The binder covers a patch on the Roseobacteraceae toxin YhaV made up of the N-terminal helix, an aspartate-rich stretch of helix and loop, and a helix nearer the C-terminus. It is a 78-residue helical minibinder whose third helix lies across this surface, flanked by its first and fourth. All structures and binding effects here come from a computational model, not from measurement.

Target sequence: MTHPAINEQILKLIEATLKAKARGTIDTDPNAKLLSGLSQLMFTDVPGNPAAKKYRQGKTLGSGRKHWFRAKFGRNRFRLFYRYSSTHKTIIYAWVNDSNTLSTYSSKKDAYAVFKGMLDDGNPSDDWDDLMNTCALSGVDSTSEITRRIEQALTDQE

Starting binder sequence: NLIDLKELVKDLRDMSAEELLSIFEYIFKNREFFKKNYEKKLLRAFVFVLSYYTYKKIPDKDKEGFRKKFKELKSFLA

Structure prediction before any mutation:
């Protein structure tokens, strides 16, 4: 499942990747590389072991938030923040730090500080039911449809 | 006739800050009516989606005031 925050980021990456494909520059495009790395994490690496030690952030998001995880990618520049429930066997992807599309206060350069601030503001919600219901209402696309759109954008086939 | 929140949610991403605030303020002003006439789960989820897009798009100077109203509405719908 995906939160509105990451849905918007994925859509922007898809659009940027499609523009690079139209220009014939997809092989060197930073957005296409970011989309490819994000896709690998979301659909292969994280689902393979969502609670893996390497994904645990400790207390960097504040007290009582160990159910939030992050996966590093893009030569350690980017973090995919997600929530995992072993009880519900569900992964909810929430947000990626992205310096190119930051809409927040420019003095915030720490991905953990930004996402902690989002959680402190209550959106995404730290409550499981509110988070799940928010993602279910806003997420019309299935996981397979999102995967297909990403793969279609990343191919050189026209 | 009741507003179809499941259909309206599909439009929120592309709305302006002004449109999103207008919808939020309407729900906030009429929160007793919404609580009475909508399923709690659906209404709460809609308010969260609406609040995410609104907060993202409004000017920074307005964000604190909006955050307070969002928390107040969330508590009312608990």
């Amino acid at each position: 499942m995906t939160h509105p925050a990451i849905n918007e980021q994925i859509l922007k990456l898809i659009e940027a990747t499609l523009k690079a494909k139209a220009r014939g520059t997809i092989d060197t495009d930073p957005n296409a590389k970011l989309l490819s790395g994000l896709s690998q994490l979301m659909f292969t690496d994280v689902p393979g072991n969502p609670a893996a030690k390497k994904y645990r952030q400790g207390k960097t998001l504040g007290s009582g938030r160990k159910h939030w995880f992050r996966a590093k990618f893009g030569r350690n520049r980017f973090r995919l923040f997600y929530r995992y429930s072993s009880t519900h066997k569900t992964i909810i992807y929430a947000w990626v730090n992205d310096s190119n599309t930051l809409s927040t206060y420019s003095s915030k350069k720490d991905a953990y500080a930004v996402f902690k601030g989002m959680l402190d503001d209550g959106n995404p919600s730290d409550d499981w039911d509110d988070l799940m219901n928010t993602c279910a209402l806003s997420g019309v696309d299935s996981t397979s449809e999102i995967t297909r759109r990403i793969e279609q954008a990343l191919t050189d086939q026209e | 006739n009741l507003i179809d929140l499941k259909e309206l949610v599909k439009d929120l991403r592309d709305m302006s800050a002004e449109e999103l605030l207008s919808i939020f303020e309407y729900i906030f002003k009429n929160r007793e009516f919404f609580k009475k006439n909508y399923e709690k789960k659906l209404l709460r989820a809609f308010v969260f989606v609406l609040s995410y897009y609104t907060y993202k798009k409004i000017p920074d100077k307005d964000k604190e005031g909006f955050r307070k109203k969002f928390k107040e509405l969330k508590s009312f719908l608990a």

Each round mutates the parent sequence, meaning the best binder so far.

## Round 1: Val9Asn/Lys41Glu

Binder Val9, in helix 1, rests on target Leu137, and Lys41, in helix 3, on target Asn133. With both mutated, predicted affinity falls sharply. The binder can no longer be placed reliably. A polar amide beside leucine and a new acid near an acidic surface are both plausible causes.

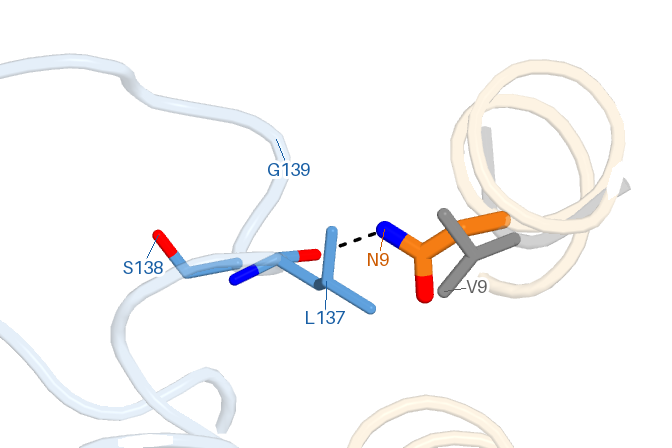
Val9Asn near target Leu137, Ser138 and Gly139, with the old side chain gray, the new one orange and target residues blue. These views use one predicted model apiece and draw its polar contacts as dashes; the description keeps to bonds found in a majority of the models.

## Round 2: Tyr52Phe

Tyr52, in helix 3, lies against target His3, Pro4 and Ala5. Removing its hydroxyl is predicted to strengthen binding, and this becomes the parent sequence. Phe52 keeps those contacts and adds target Asn123. Target Glu8 also changes partners, leaving binder Lys56 for a salt bridge with Arg13 and a hydrogen bond with Tyr53. The less polar ring may seat better and let its neighbours adjust.

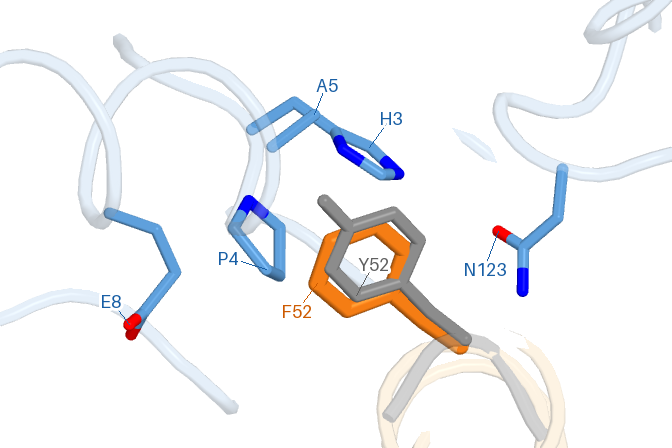
Tyr52Phe with target His3, Pro4, Ala5, Glu8 and Asn123.

## Round 3: Arg13Ala/Phe48Tyr

Arg13, in helix 1, pairs with target Glu8. Phe48, in helix 3, covers target Ser125, Asp130 and Thr134 and makes a backbone hydrogen bond to Asn123. The double mutant is expected to be a much weaker binder. Tyr48 retains those contacts, whereas Ala13 loses Glu8 and binder Tyr53 loses its hydrogen bond there. That makes the missing arginine the likelier cause, even though binder Lys56 returns to Glu8.

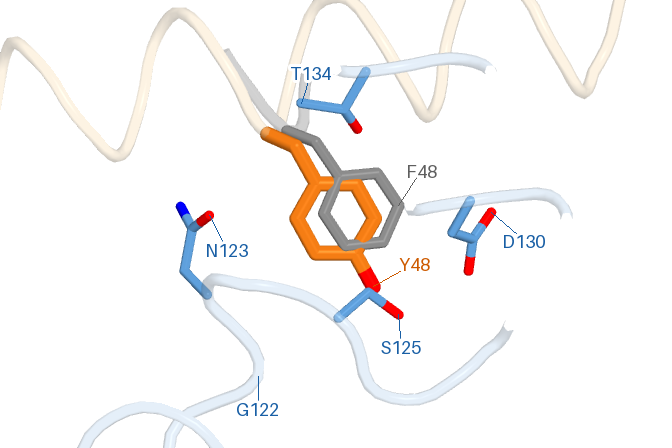
Phe48Tyr with target Asn123, Ser125, Asp130 and Thr134.

## Round 4: Lys41His/Phe52Leu

Lys41 only grazes target Asn133 in this parent, while Phe52 contacts the target's N-terminal residues and Asn123. Predicted affinity drops steeply, and no dependable bound arrangement emerges. Leucine may be a poor substitute for the flat ring, but there are no contacts to separate the two mutations.

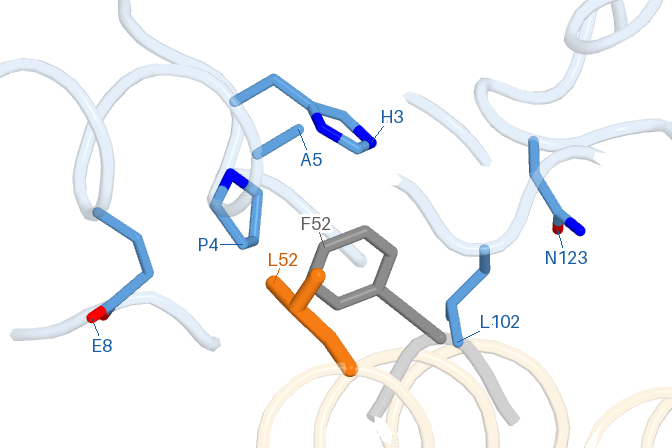
Phe52Leu with target His3, Pro4, Ala5, Glu8 and Asn123.

## Round 5: Arg44Met/Phe48Ile

Arg44, in helix 3, forms a salt bridge with target Asp130, which Phe48 also touches from one turn along. These mutations are predicted to weaken binding severely, leaving the binder's position uncertain. Losing both the charge and the ring probably undoes its hold around Asp130.

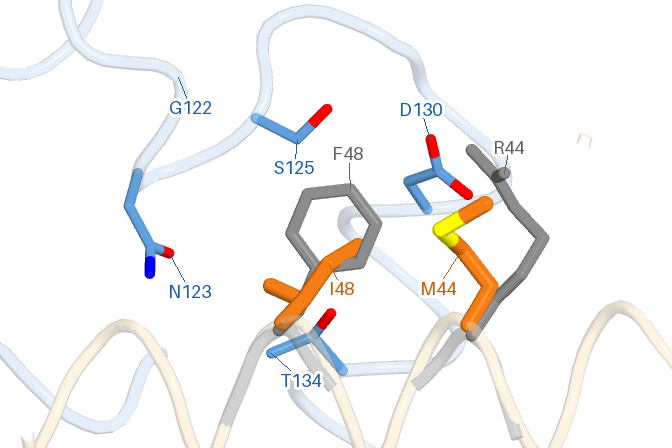
Arg44Met/Phe48Ile overlaid on the parent's pose, with target Asn123, Ser125, Asp130 and Thr134.

## Round 6: Ser22Ala

Ser22, in helix 2, has no consistent contact with the target. Predicted affinity is essentially unchanged, and the parent stays. Ala22 is equally uninvolved, as one would expect away from the interface.

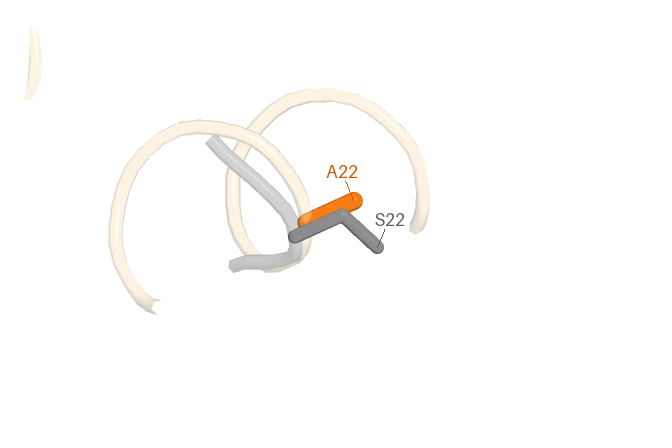
Ser22Ala, with no target residue near enough to draw.

## Round 7: Ser51Gly/Phe52Leu

Ser51, in helix 3, brushes target Asn123, next to where Phe52 meets the target's N-terminus. This variant is expected to bind far more weakly. Leu52 keeps target Pro4, Ala5 and Asn123 but misses His3, and binder Tyr55 loses its hydrogen bond to target Asp121. Leucine offers less surface and glycine may loosen the helix, so either could contribute.

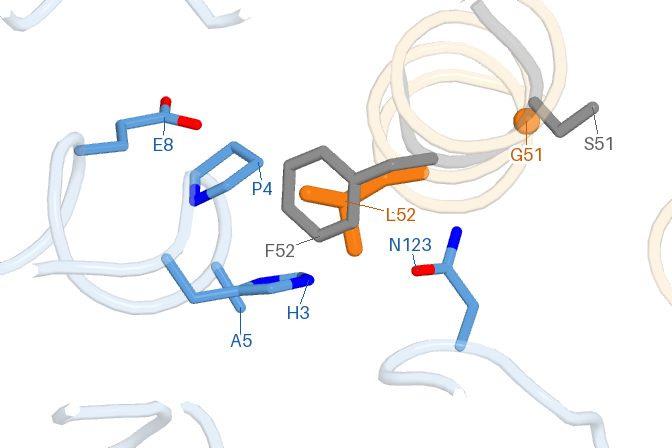
Ser51Gly/Phe52Leu with target His3, Pro4, Ala5, Glu8 and Asn123.

## Round 8: Val9Ala/Arg13Glu

Two helix 1 contacts change: Val9 on target Leu137 and Arg13 on target Glu8. The result is a large fall in predicted affinity. Ala9 still reaches Leu137, but Glu13 finds no partner, and binder Tyr53 leaves Glu8. Around Leu137, binder Phe46 takes over from Leu42. Replacing a salt bridge with like charges is a likely penalty, though the smaller alanine may cost something too.

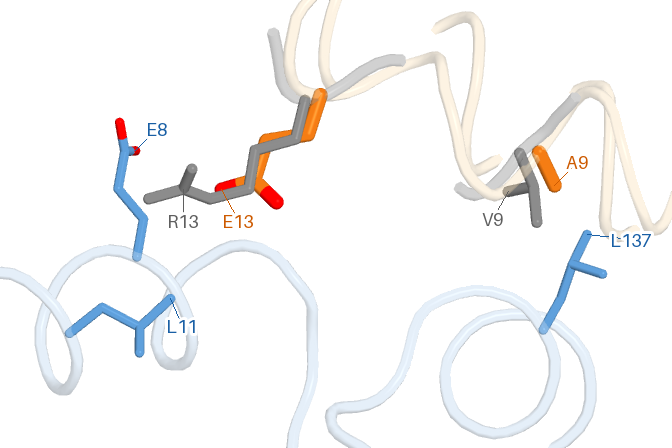
Val9Ala/Arg13Glu with target Glu8, Leu11 and Leu137.

## Round 9: Leu42Tyr/Phe46Trp

In helix 3, Leu42 sits against target Leu137, which Phe46 only just reaches. Enlarging both is predicted to weaken binding. Trp46 now lies on Leu137, but Tyr42 hardly meets it, and binder Val49 loses target Ser138. The extra bulk seems to displace existing packing.

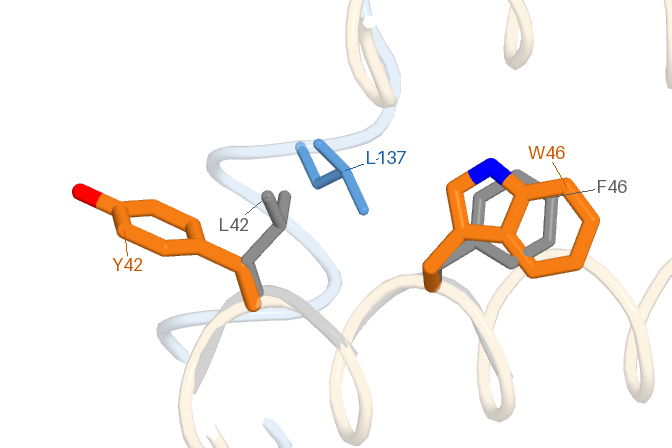
Leu42Tyr/Phe46Trp with target Leu137.

## Round 10: Phe48Val

Phe48 spans target Ser125, Asp130 and Thr134. With valine there, predicted affinity falls a long way. Val48 keeps the backbone bond to Asn123 but packs only against Thr134. Further along, binder Phe52 loses target His3, and binder Tyr55 its bond to target Asp121. This single mutation suggests that the ring's reach matters.

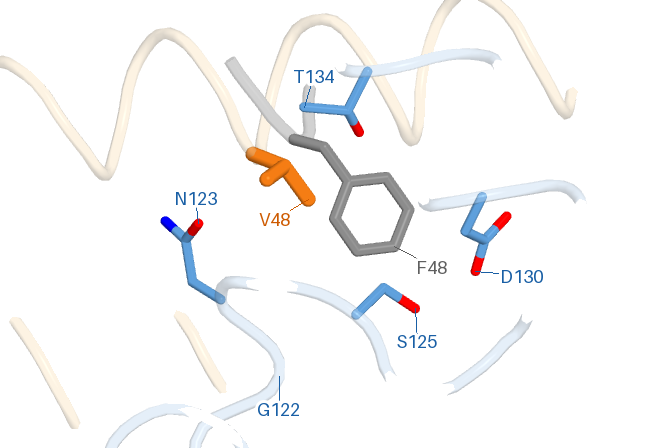
Phe48Val with target Asn123, Ser125, Asp130 and Thr134.

## Round 11: Arg13Trp/Lys71Gly

Arg13 bridges to target Glu8, while Lys71, in helix 4, skims target Asp120 and Asp121. A much weaker binder is predicted. Neither replacement holds a contact, and Glu8 again trades binder Tyr53 for Lys56. This switch accompanies every Arg13 replacement, suggesting that Lys56 cannot compensate, although each variant carries a second mutation.

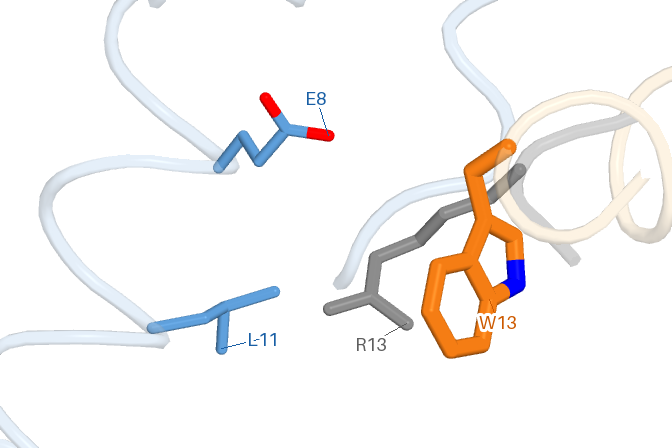
Arg13Trp with target Glu8 and Leu11.

## Round 12: Tyr55Arg

Tyr55, in helix 3, hydrogen-bonds to target Asp121. Arginine leaves predicted affinity about level and is not kept. It makes a salt bridge to the same aspartate, while binder Arg13 loses its packing against target Glu8. One polar interaction apparently replaces another for little net gain.

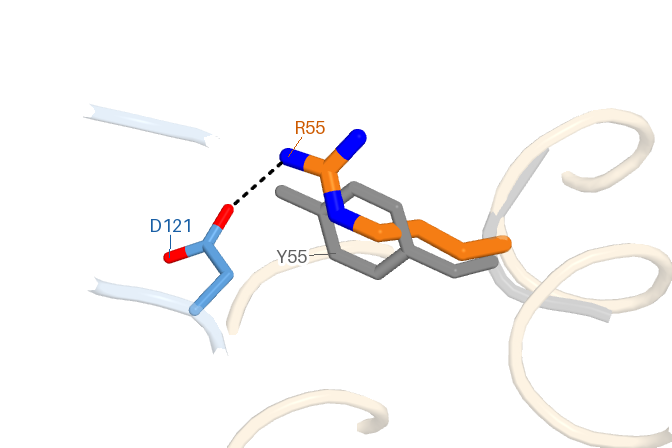
Tyr55Arg with target Asp121.

## Round 13: Lys6Arg/Arg67Lys

Lys6, in helix 1, lightly touches target Leu137, and Arg67, in helix 4, lies against target Asp121 in a salt bridge. Predicted affinity rises, and both mutations join Phe52 in the parent sequence. The new residues make the same contacts as the old, while binder Arg13 gains packing against target Leu11. The contacts do not clearly explain the improvement.

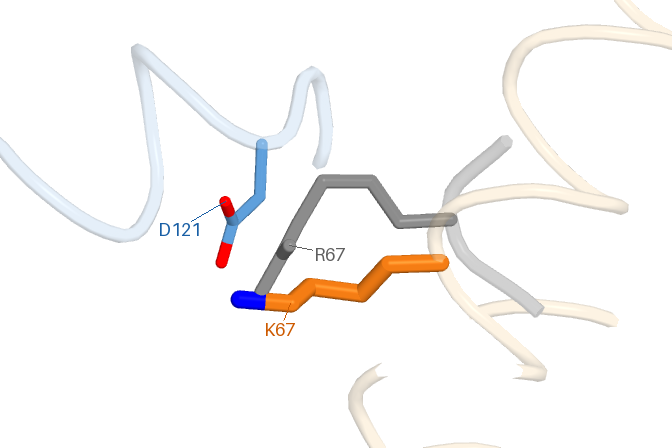
Arg67Lys with target Asp121.

## Round 14: Arg44Trp

Arg44 supplies the salt bridge to target Asp130. Tryptophan is predicted to weaken binding drastically, and the binder has no well-defined placement. A bulky, neutral ring cannot pair with the aspartate's charge. Together with the methionine variant, this points to a need for positive charge here.

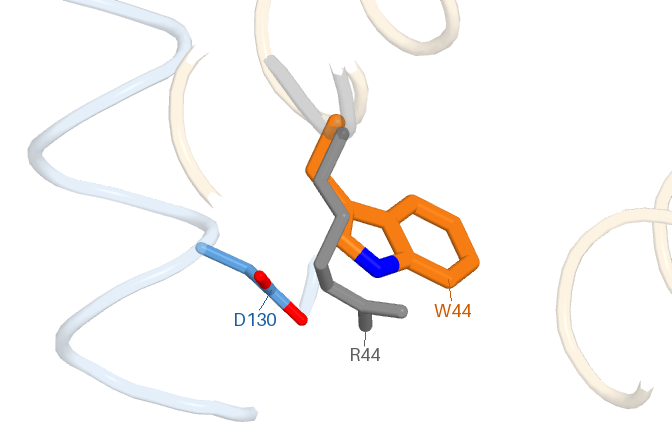
Arg44Trp overlaid on the parent's pose, with target Asp130.

## Round 15: Val49Asn/Tyr55Lys

Val49, in helix 3, rests on target Ser138, and Tyr55 now makes only glancing contact with target Asp121. This variant is expected to be a stronger binder and becomes the parent sequence. Asn49 hydrogen-bonds to the backbone of target Thr134, Lys55 forms a salt bridge with Asp121, and binder Lys71 gains a hydrogen bond to the backbone of target Asp120. Better polar pairing probably helps, but neither mutation is tested alone.

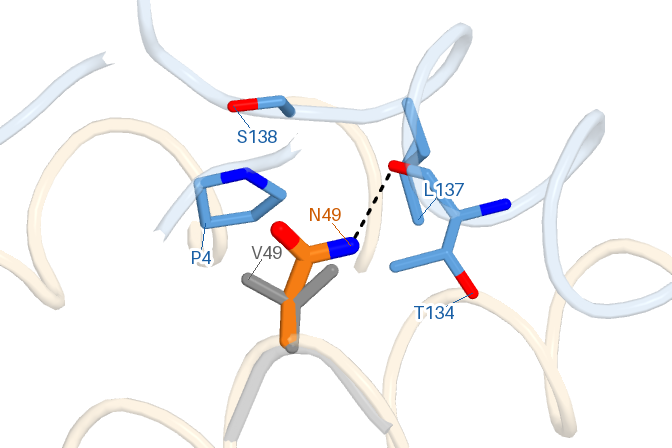
Val49Asn with target Pro4, Thr134, Leu137 and Ser138.

## Round 16: Phe48Tyr

Phe48, still lying over target Ser125, Asp130 and Thr134, now gains a hydroxyl with no accompanying mutation. Predicted affinity holds steady, so phenylalanine stays. Tyr48 preserves the contacts, packs against target Asn123 and adds hydrogen bonds to Ser125 and Asp130, which may only repay the cost of stripping water from the hydroxyl. This also supports Arg13Ala as the problem in round 3, albeit in a different parent.

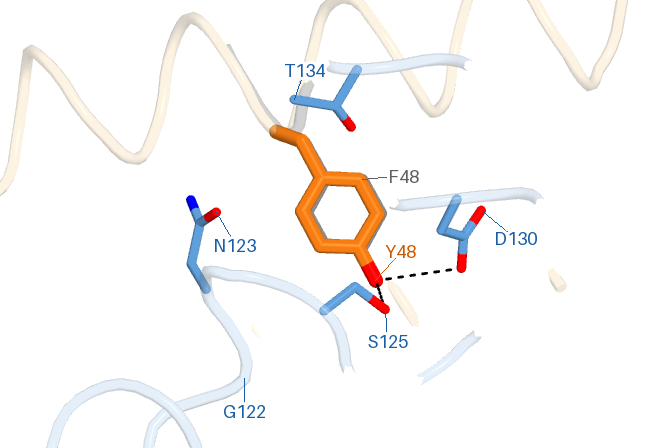
Phe48Tyr with target Gly122, Asn123, Ser125, Asp130 and Thr134.

## Round 17: Phe70Pro/Lys71Tyr

In helix 4, Phe70 covers target Gly122 and Asn123, while Lys71 bonds to the backbone of target Asp120 and leans on Asp121. Predicted affinity falls. Neither new residue stays in touch with the target, which probably accounts for the loss, and proline may also distort the helix.

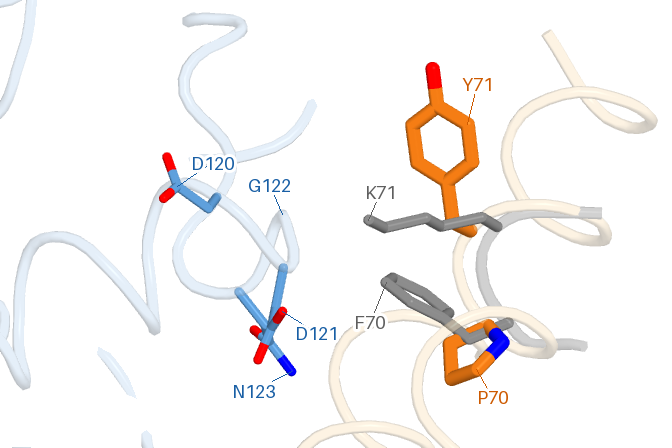
Phe70Pro/Lys71Tyr with target Asp120, Asp121, Gly122 and Asn123.

## Round 18: Thr54Val/Glu64Lys

Neither Thr54, in helix 3, nor Glu64, in helix 4, has a regular partner on the target. The mutations make no appreciable difference to predicted binding and are not carried forward. The replacements find no partner either, suggesting that positive charge does little without an acid in reach.

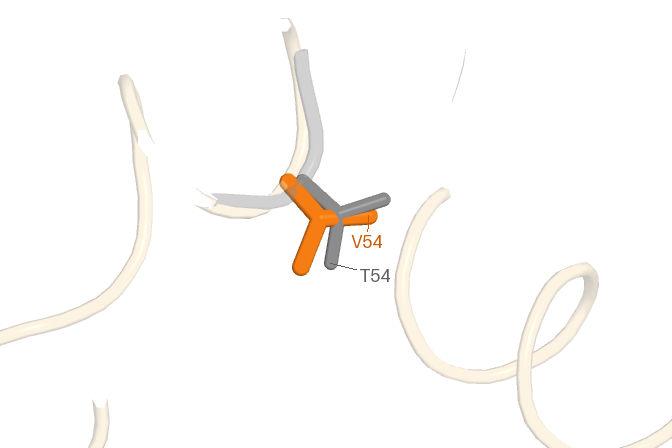
Thr54Val, with no target residue near enough to draw.

## Round 19: Phe70Ser/Lys71Glu

Phe70 and Lys71 together cover the target from Asp120 to Asn123. With serine and glutamate in their place, the design is expected to be a far weaker binder. Both positions disengage, and binder Phe48 loses its backbone bond to target Asn123, although Phe52 gains contact there. The missing ring and an acid facing two aspartates could each contribute.

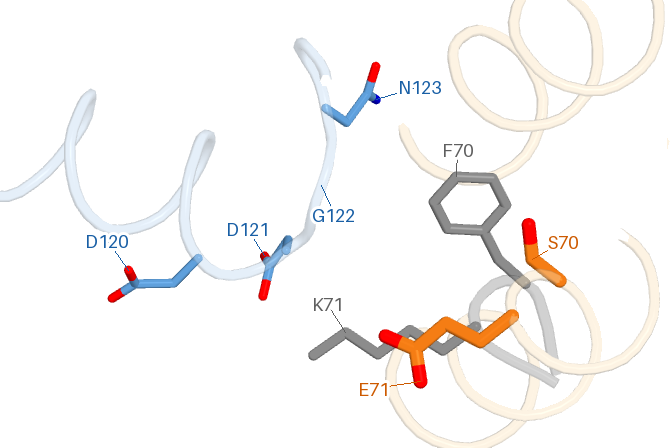
Phe70Ser/Lys71Glu with target Asp120, Asp121, Gly122 and Asn123.

## The final design

The best design is the parent sequence from round 15, Lys6Arg/Val49Asn/Tyr52Phe/Tyr55Lys/Arg67Lys. Its interface is modelled with confidence, and its predicted affinity is far higher than the starting design's.

Final binder sequence: NLIDLRELVKDLRDMSAEELLSIFEYIFKNREFFKKNYEKKLLRAFVFNLSFYTKKKIPDKDKEGFKKKFKELKSFLA

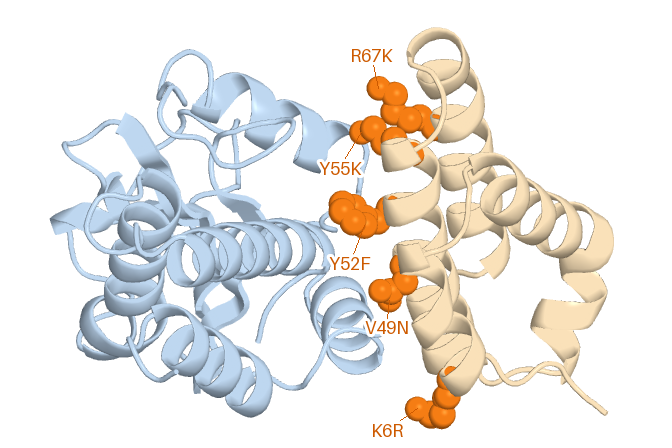
The final complex, with the target pale blue, the binder pale orange and side chains that differ from the start as orange spheres.

## What this target wants

The predictions favor aromatic rings at the centre of binder helix 3: phenylalanine or tyrosine at 48, over target Ser125, Asp130 and Thr134, and phenylalanine at 52, against target Pro4 and Ala5. Around these, they favor positive side chains matched to particular acids: Arg13 to target Glu8, Arg44 to target Asp130, and lysines at 55, 67 and 71 around target Asp120 and Asp121. The best design also keeps Val9 and Leu42 on target Leu137 and Phe70 on the target's Gly122 loop, with Asn49 bonding to the backbone of target Thr134.

The clearest things to avoid, judging by single mutations, are a small side chain at 48 and a bulky neutral one at 44. Paired mutations also argue, less directly, against losing Arg13, putting leucine at 52, crowding target Leu137 with larger rings, removing the contacts at 70 and 71, or turning the binder's interface lysines and arginines into acids.